# Reviewing a minibinder against a Uma2 family endonuclease

## The starting design and how it sits

The target is a Uma2 family endonuclease from Aphanizomenonaceae, possibly a single domain of the protein, and the binder is a 65-residue minibinder. The structures and binding effects described here, however plausible, are computed and not measured.

Target sequence: MPFYAIYEVEKSSVEVYHLVDGKYEKMPANERGHFPIPPMGVELGIQQDTEIPCLRWWTRDGEMLLTGNERADEQQRRADEQQQRADQERQQKEKLAAYLKSIGVNPDEIP

Starting design: QFFIEEFPLFDPNDGDFNDSRFRFVLPNGSEIYIIMYSSKGKKRELVLKQAEELFESFLEQLRRR

Modelled complex:
């Protein structure tokens, strides 16, 4: 078993060990504060931006792997932002049209 | 396949103990053991919930490939 990890939930402490030349050696955290697990292509690390810190997987670029529920929530958030942008663009066009009308210009006849 | 195994360790001084141990089996046959536990013995449900999150997020990544 080339890697093992121990996570204590109350302290949010993690230790990772790697088998080197027949002995387990404690792995230091990298510059992201994470522990690379090369055979899996991801890193172990603690998510701290929640009410209760937890152990998560991270890409080598520092992005946290999401559950299916978390991914669905992110997709909904992006859809809401796109709708908000569309609404803002419509309001800006309506505001310009109202201004042009107020100064005697017909906004509907712009080529 | 992925497994979550709970291995309670008996402590004769305390009489109970909570940990969850799980391993990942990768397509290349690589494995890691992750032992998650509560040192106070009262947070078994939190340990299990966090272990399930860790497992499900990795499984979700594999399904996207």
């Amino acid at each position: 078993m080339p890697f093992y990890a121990i996570y204590e939930v109350e302290k949010s402490s993690v230790e990772v060990y790697h088998l080197v030349d027949g002995k387990y050696e404690k792995m230091p955290a990298n510059e992201r504060g994470h522990f690379p697990i090369p055979p899996m292509g991801v890193e172990l690390g603690i998510q701290q931006d929640t009410e209760i810190p937890c152990l998560r997987w991270w890409t080598r670029d520092g992005e946290m792997l999401l559950t299916g529920n978390e991914r669905a929530d992110e997709q909904q958030r992006r859809a809401d932002e796109q709708q908000q942008r569309a609404d803002q663009e419509r309001q800006q066009k309506e505001k310009l049209a109202a201004y042009l009308k107020s100064i005697g210009v017909n906004p509907d006849e712009i080529p | 396949q992925f497994f979550i195994e709970e291995f309670p360790l008996f402590d004769p001084n305390d009489g109970d103990f909570n940990d969850s141990r799980f391993r990942f089996v990768l397509p290349n046959g690589s494995e890691i053991y992750i032992i998650m536990y509560s040192s106070k013995g009262k947070k078994r449900e939190l340990v299990l919930k966090q272990a399930e999150e860790l497992f499900e997020s990795f499984l979700e990544q594999l399904r996207r490939r």

The binder's third strand pairs with a target strand, with Tyr33, Ile35 and Tyr37 making backbone hydrogen bonds along the stretch from target Phe3 to Val9. Binder Phe24, Leu26, Ile32 and Ile34 cover a hydrophobic patch that includes target Met40, Leu44 and Trp57. The binder's helix also crosses target Trp57, follows the target loop from Leu65 to Thr67, and ends beside target Arg71.

Each candidate is built on the working design, meaning the best so far, and compared with it.

## The paired strand and the following loop

The first candidate is Glu31Thr, near the start of the binder's third strand, where the glutamate only grazes target Pro2 and Phe3. The change has no appreciable effect on predicted binding. Thr31 makes a backbone hydrogen bond with target Phe3, but extending the pairing at this edge seems to be worth little. Glu31 stays.

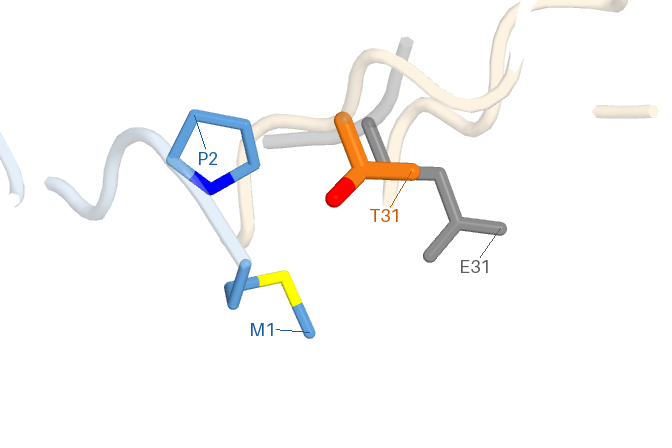
Glu31Thr beside target Met1 and Pro2, with the old side chain in gray, the new one in orange and target residues in blue. Dashes in these pictures mark polar contacts in a single prediction; only those that persist from model to model count as bonds in the text.

Lys43Met changes a binder loop residue that lies against target Glu10. In this model, it appears to leave the binder no better or worse at binding the target. Methionine keeps the contact, which suggests that the lysine's charge contributes little here. The working design keeps Lys43.

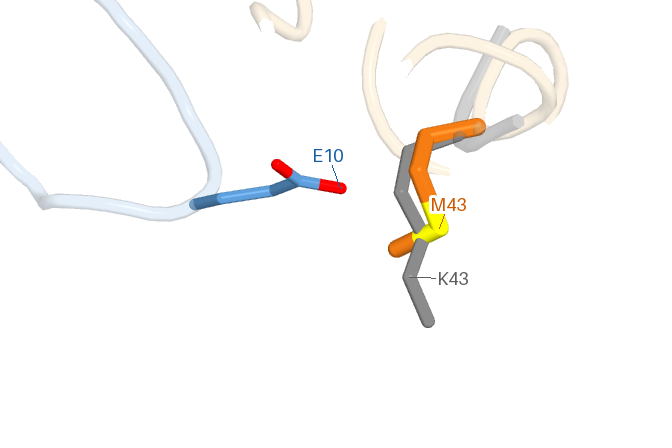
Lys43Met with target Glu10.

## The helix and strand across the target's face

Binder Phe58 reaches from the helix to target Met40 and Trp57. Following Phe58Val, the binder is predicted to bind about as strongly as before. Valine retains the Trp57 contact but loses Met40, and other helix contacts shift. An aromatic ring appears unnecessary at this position, though the change is not adopted.

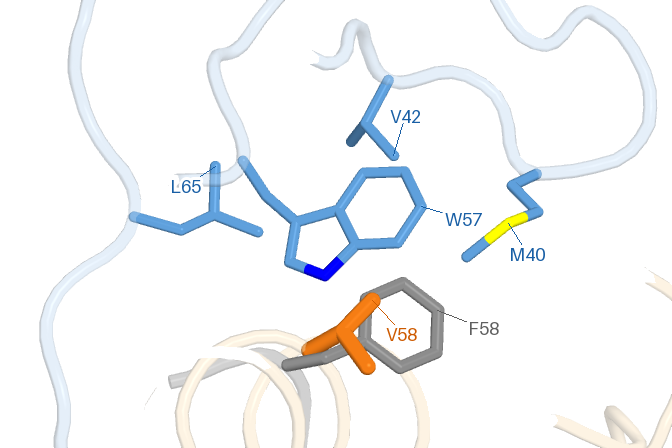
Phe58Val among target Met40, Val42, Trp57 and Leu65.

The next candidate combines Ile35Pro and Tyr37Phe in the paired strand. Binder Ile35 makes backbone hydrogen bonds with target Ala5 and Tyr7, while Tyr37 does so with Tyr7 and Val9 and rests against Ile6, Tyr7 and Glu8. The pair seems to diminish predicted affinity sharply.

Phe37 preserves the tyrosine's contacts. Pro35 presses against target Tyr4, Ala5 and Ile6 but loses the hydrogen bond to Ala5. Proline has no backbone NH to donate and fits poorly within a sheet, making it the likelier cause, although neither change is tested alone. Both are discarded.

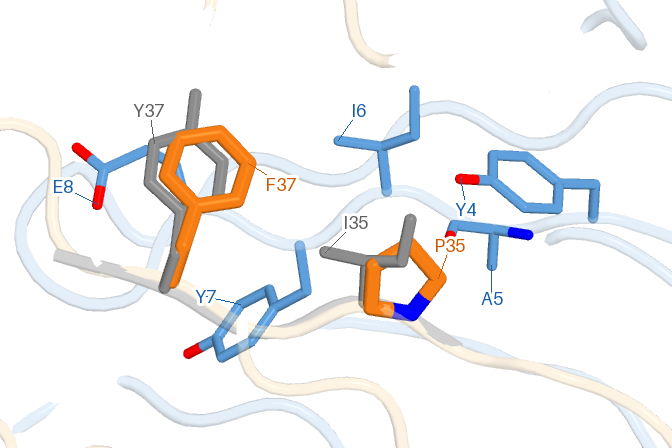
Ile35Pro and Tyr37Phe along target Tyr4, Ala5, Ile6, Tyr7 and Glu8.

Arg64Trp alters the end of the binder's helix, where the arginine touches the similarly charged target Arg71. The binder bearing it is expected to engage the target about as tightly as the working design does. Tryptophan keeps the contact and removes the like-charge pairing, so any repulsion at this edge is probably mild. Arg64 remains.

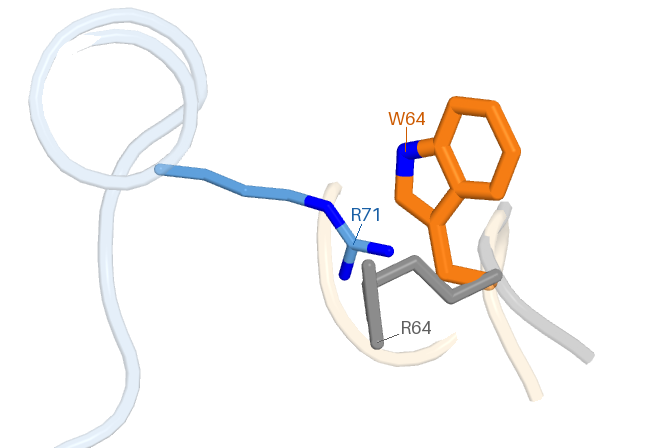
Arg64Trp next to target Arg71.

Phe58Met and Gln61Trp come together on neighbouring turns of the helix. The phenylalanine contacts target Met40 and Trp57, and the glutamine touches target Leu65. If the binder is given both changes, it will likely bind the target better, according to the prediction.

Met58 stays on target Trp57 while giving up Met40, and Trp61 spans target Leu65 and Val42. Binder Ser30 also gains a hydrogen bond to the backbone of target Pro39. A large ring plausibly covers this hydrophobic surface better than glutamine, with flexible methionine making room, but their contributions cannot be separated. This candidate becomes the working design.

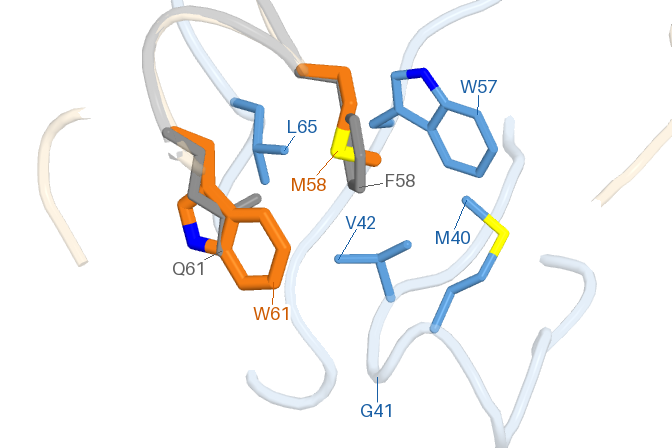
Phe58Met and Gln61Trp with target Met40, Gly41, Val42, Trp57 and Leu65.

## Around target Trp57 and Tyr7

Leu54Trp replaces a binder helix residue that lies across target Leu55, Arg56 and Trp57 and hydrogen-bonds to Trp57 through its backbone. The change greatly weakens predicted binding. The new ring keeps those contacts and reaches target Leu44, but binder Ile34 loses its hold on both Leu44 and Trp57. The tryptophan probably crowds its neighbour out of an already filled space. Leu54 is retained.

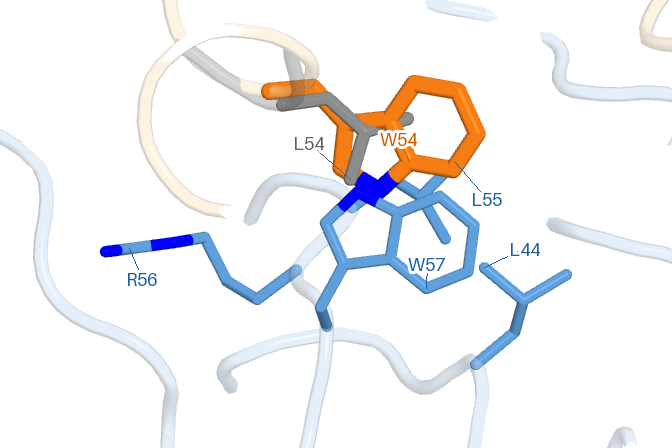
Leu54Trp against target Leu44, Leu55, Arg56 and Trp57.

Phe24Met is in the binder's second strand, where the phenylalanine now touches only target Trp57. In this model, the change appears to leave binding much as it was. Methionine maintains that contact, so another hydrophobic side chain seems sufficient. The hydrogen bond from binder Ser30 and the contact between binder Ile34 and target Leu44 disappear at no evident cost. Phe24 stays.

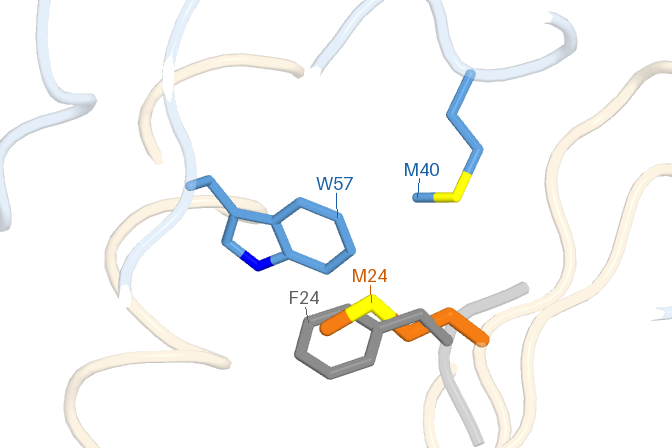
Phe24Met with target Met40 and Trp57.

Binder Gln50, in the helix, hydrogen-bonds to the backbone of target Pro53 and touches Cys54. Following Gln50Val, the binder is predicted to bind more strongly. Valine gives up both interactions and settles against target Tyr7. Elsewhere, binder Ile32 reaches target Tyr4, Met58 reaches Val42, and the backbone of Ser39 bonds to Glu10. A compact nonpolar group beside the tyrosine ring may let the whole binder seat more closely. Val50 is carried forward.

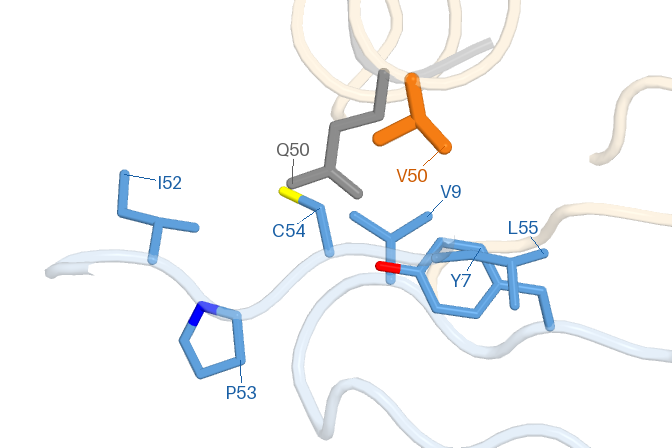
Gln50Val with target Tyr7, Val9, Ile52, Pro53, Cys54 and Leu55.

## The Leu65 loop and the Pro39 edge

Ser57Tyr enlarges a binder helix residue that nestles against target Leu65, Leu66 and Thr67. It seems to diminish affinity in the model. Tyrosine touches target Arg56 and Thr67 but leaves both leucines, and binder Ile34 again parts from target Leu44 and Trp57. The ring probably cannot fit where serine sits and disturbs the packing nearby. The working design keeps Ser57.

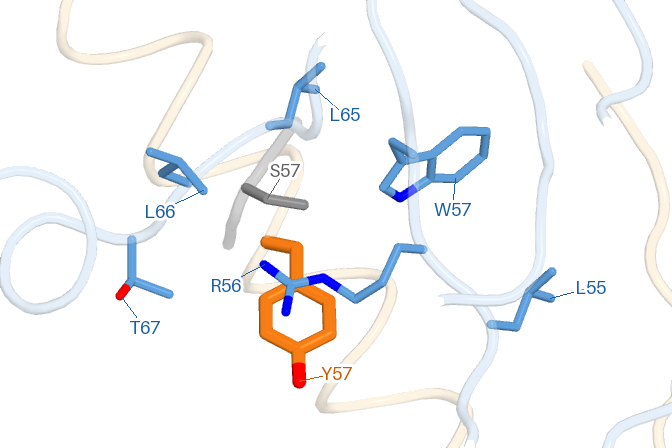
Ser57Tyr among target Leu55, Arg56, Trp57, Leu65, Leu66 and Thr67.

Ser30Pro and Met36Phe both fall in the binder's third strand. The serine contacts target Pro39 and Met40, and the methionine contacts target Tyr7. The binder bearing them is predicted to engage the target less tightly than the working design does.

Phe36 still touches target Tyr7, while Pro30 keeps only Pro39. Binder Asn28 loses its hydrogen bond to the backbone of target Pro39, and binder Ser39 loses its bonds to target Glu8. The strand may be unsettled at both ends, with either change potentially responsible. Neither is kept.

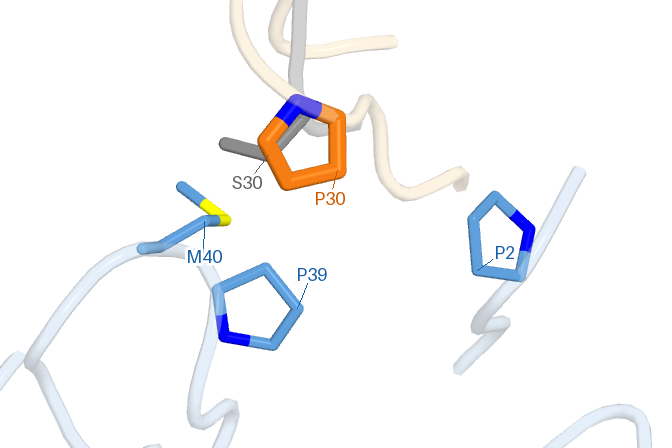
Ser30Pro near target Pro2, Pro39 and Met40.

Glu53Arg and Glu60Asp alter charged residues along the helix. Binder Glu53 lies near the like charge of target Glu70, while Glu60 touches target Thr67 and Gly68 and forms a salt bridge with Arg71. Given these changes, the binder will likely bind no differently, by the prediction. Asp60 preserves the contacts and the salt bridge. Arg53 lands against target Arg56, perhaps just trading one repulsion for another. Both glutamates remain.

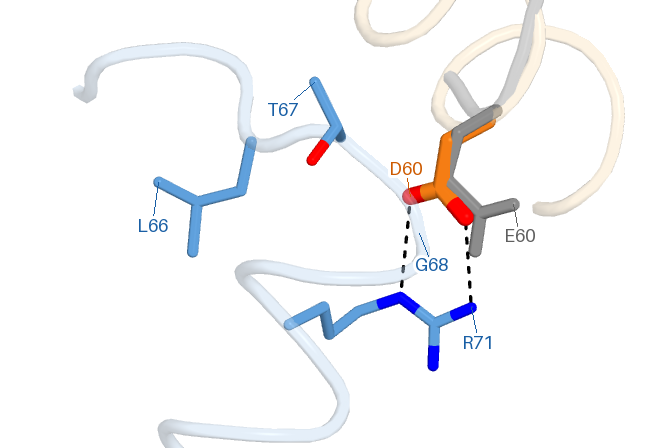
Glu60Asp with target Leu66, Thr67, Gly68 and Arg71.

Ser57Ala and Met58Ile change adjacent helix residues. The serine lies along target Leu65, Leu66 and Thr67, and the methionine touches target Val42 and Trp57. Together they weaken predicted binding by a large margin.

Ala57 retains only target Leu65, and Ile58 keeps Trp57 but exchanges Val42 for Leu65. Binder Glu56 gains a salt bridge with target Arg71 as it leaves Thr67, which suggests that the helix has shifted. A poorer fit to the loop could explain the result, as could isoleucine's shape, although the similarly branched valine is tolerated at 58 in the starting design. The pair is dropped.

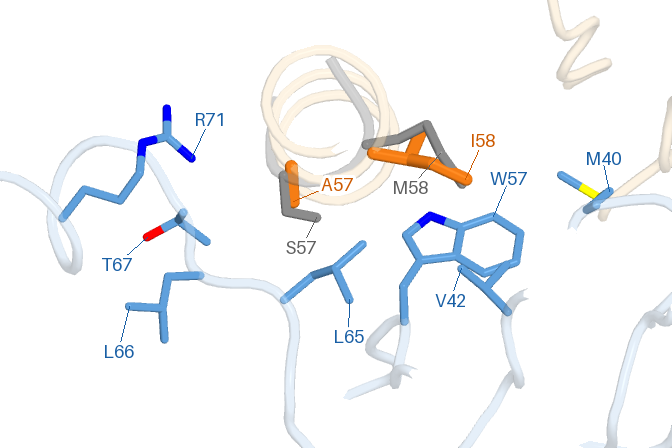
Ser57Ala and Met58Ile with target Met40, Val42, Trp57, Leu65, Leu66, Thr67 and Arg71.

## From the strand's edge to the central patch

Tyr33Asp replaces a binder residue whose backbone pairs with target Phe3 and Ala5. In this model, it appears to leave the binder neither better nor worse at binding. Aspartate keeps the Ala5 hydrogen bond, loses the one to Phe3 and touches target Met1. As with Glu31Thr, pairing at Phe3 seems to matter little. Tyr33 stays.

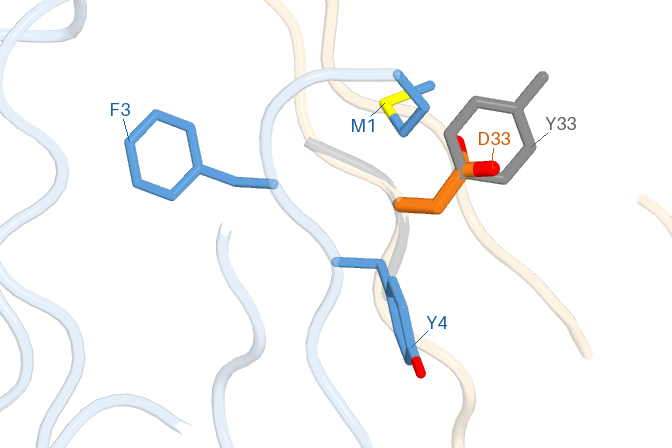
Tyr33Asp beside target Met1, Phe3 and Tyr4.

Ser30Gln lengthens the binder residue facing target Pro39 and Met40, while Glu56Asp shortens a helix residue resting on target Thr67. Following these changes, the binder is expected to bind more weakly. Asp56 keeps its contact, but Gln30 loses target Met40, and binder Asn28 loses its hydrogen bond to target Pro39. The same losses accompany Pro30, hinting that serine suits this corner, though neither candidate isolates it. Both changes are set aside.

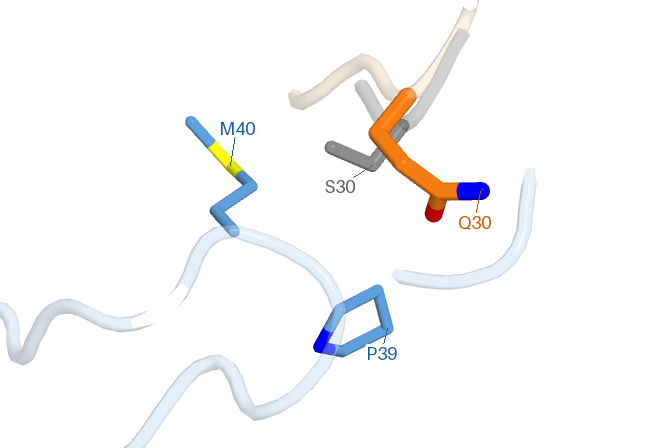
Ser30Gln with target Pro39 and Met40.

Leu54Met revisits the binder residue lying across target Leu55, Arg56 and Trp57. It seems to leave predicted affinity intact. Methionine reproduces leucine's contacts and, unlike tryptophan, does not displace binder Ile34. The site appears to accept a flexible hydrophobic side chain of similar size. Leu54 remains.

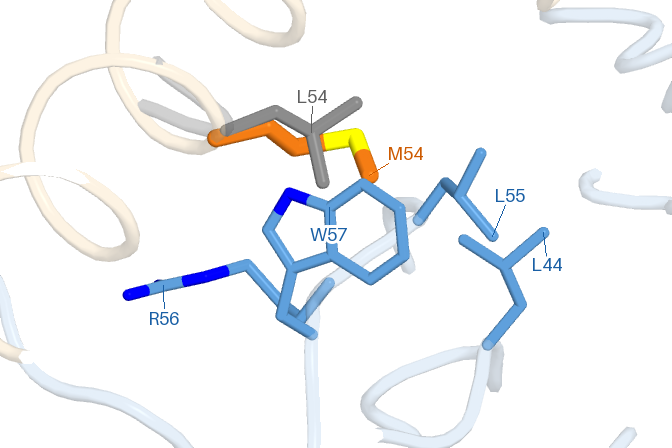
Leu54Met against target Leu44, Leu55, Arg56 and Trp57.

## The resulting design

The best design overall carries Gln50Val, Phe58Met and Gln61Trp. It is predicted to bind far better than the starting design, and its interface is modelled with confidence.

Final design: QFFIEEFPLFDPNDGDFNDSRFRFVLPNGSEIYIIMYSSKGKKRELVLKVAEELFESMLEWLRRR

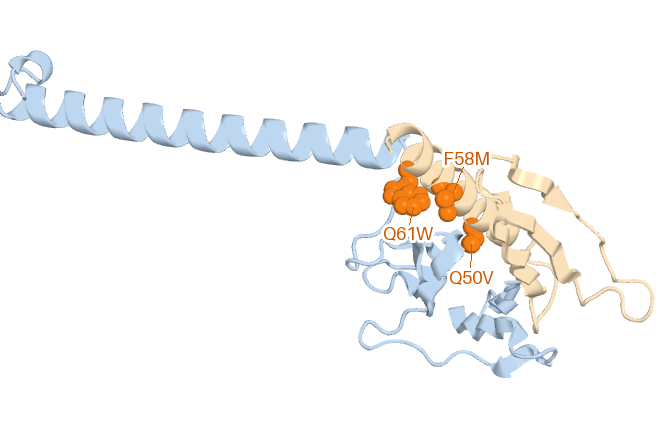
The whole final complex, with the target in pale blue, the binder in pale orange and the side chains that differ from the start as orange spheres.

## What this target wants from a binder

The predictions favor a regular strand at binder positions 33 to 37, paired with the target from Ala5 to Val9, and a well-fitted hydrophobic surface beside it. That surface uses Ile34 against target Leu44 and Trp57, leucine or methionine at 54, and a compact nonpolar residue such as valine at 50 against target Tyr7. Methionine at 58 with tryptophan at 61 is the favored combination over target Val42, Trp57 and Leu65. Serine is the best-supported choice at 57 and, less certainly, at 30.

Binder positions 24, 31, 33, 43 and 64 tolerate the substitutions tried, as do 53 and 60 together with the salt bridge to target Arg71 preserved. Removing charge at the edges brings no predicted gain. The models argue against large rings at 54 or 57, against pairing Ala57 with Ile58, and probably against proline within the paired strand. They favor added hydrophobic contact where it leaves the existing packing in place, particularly that of binder Ile34 on target Trp57.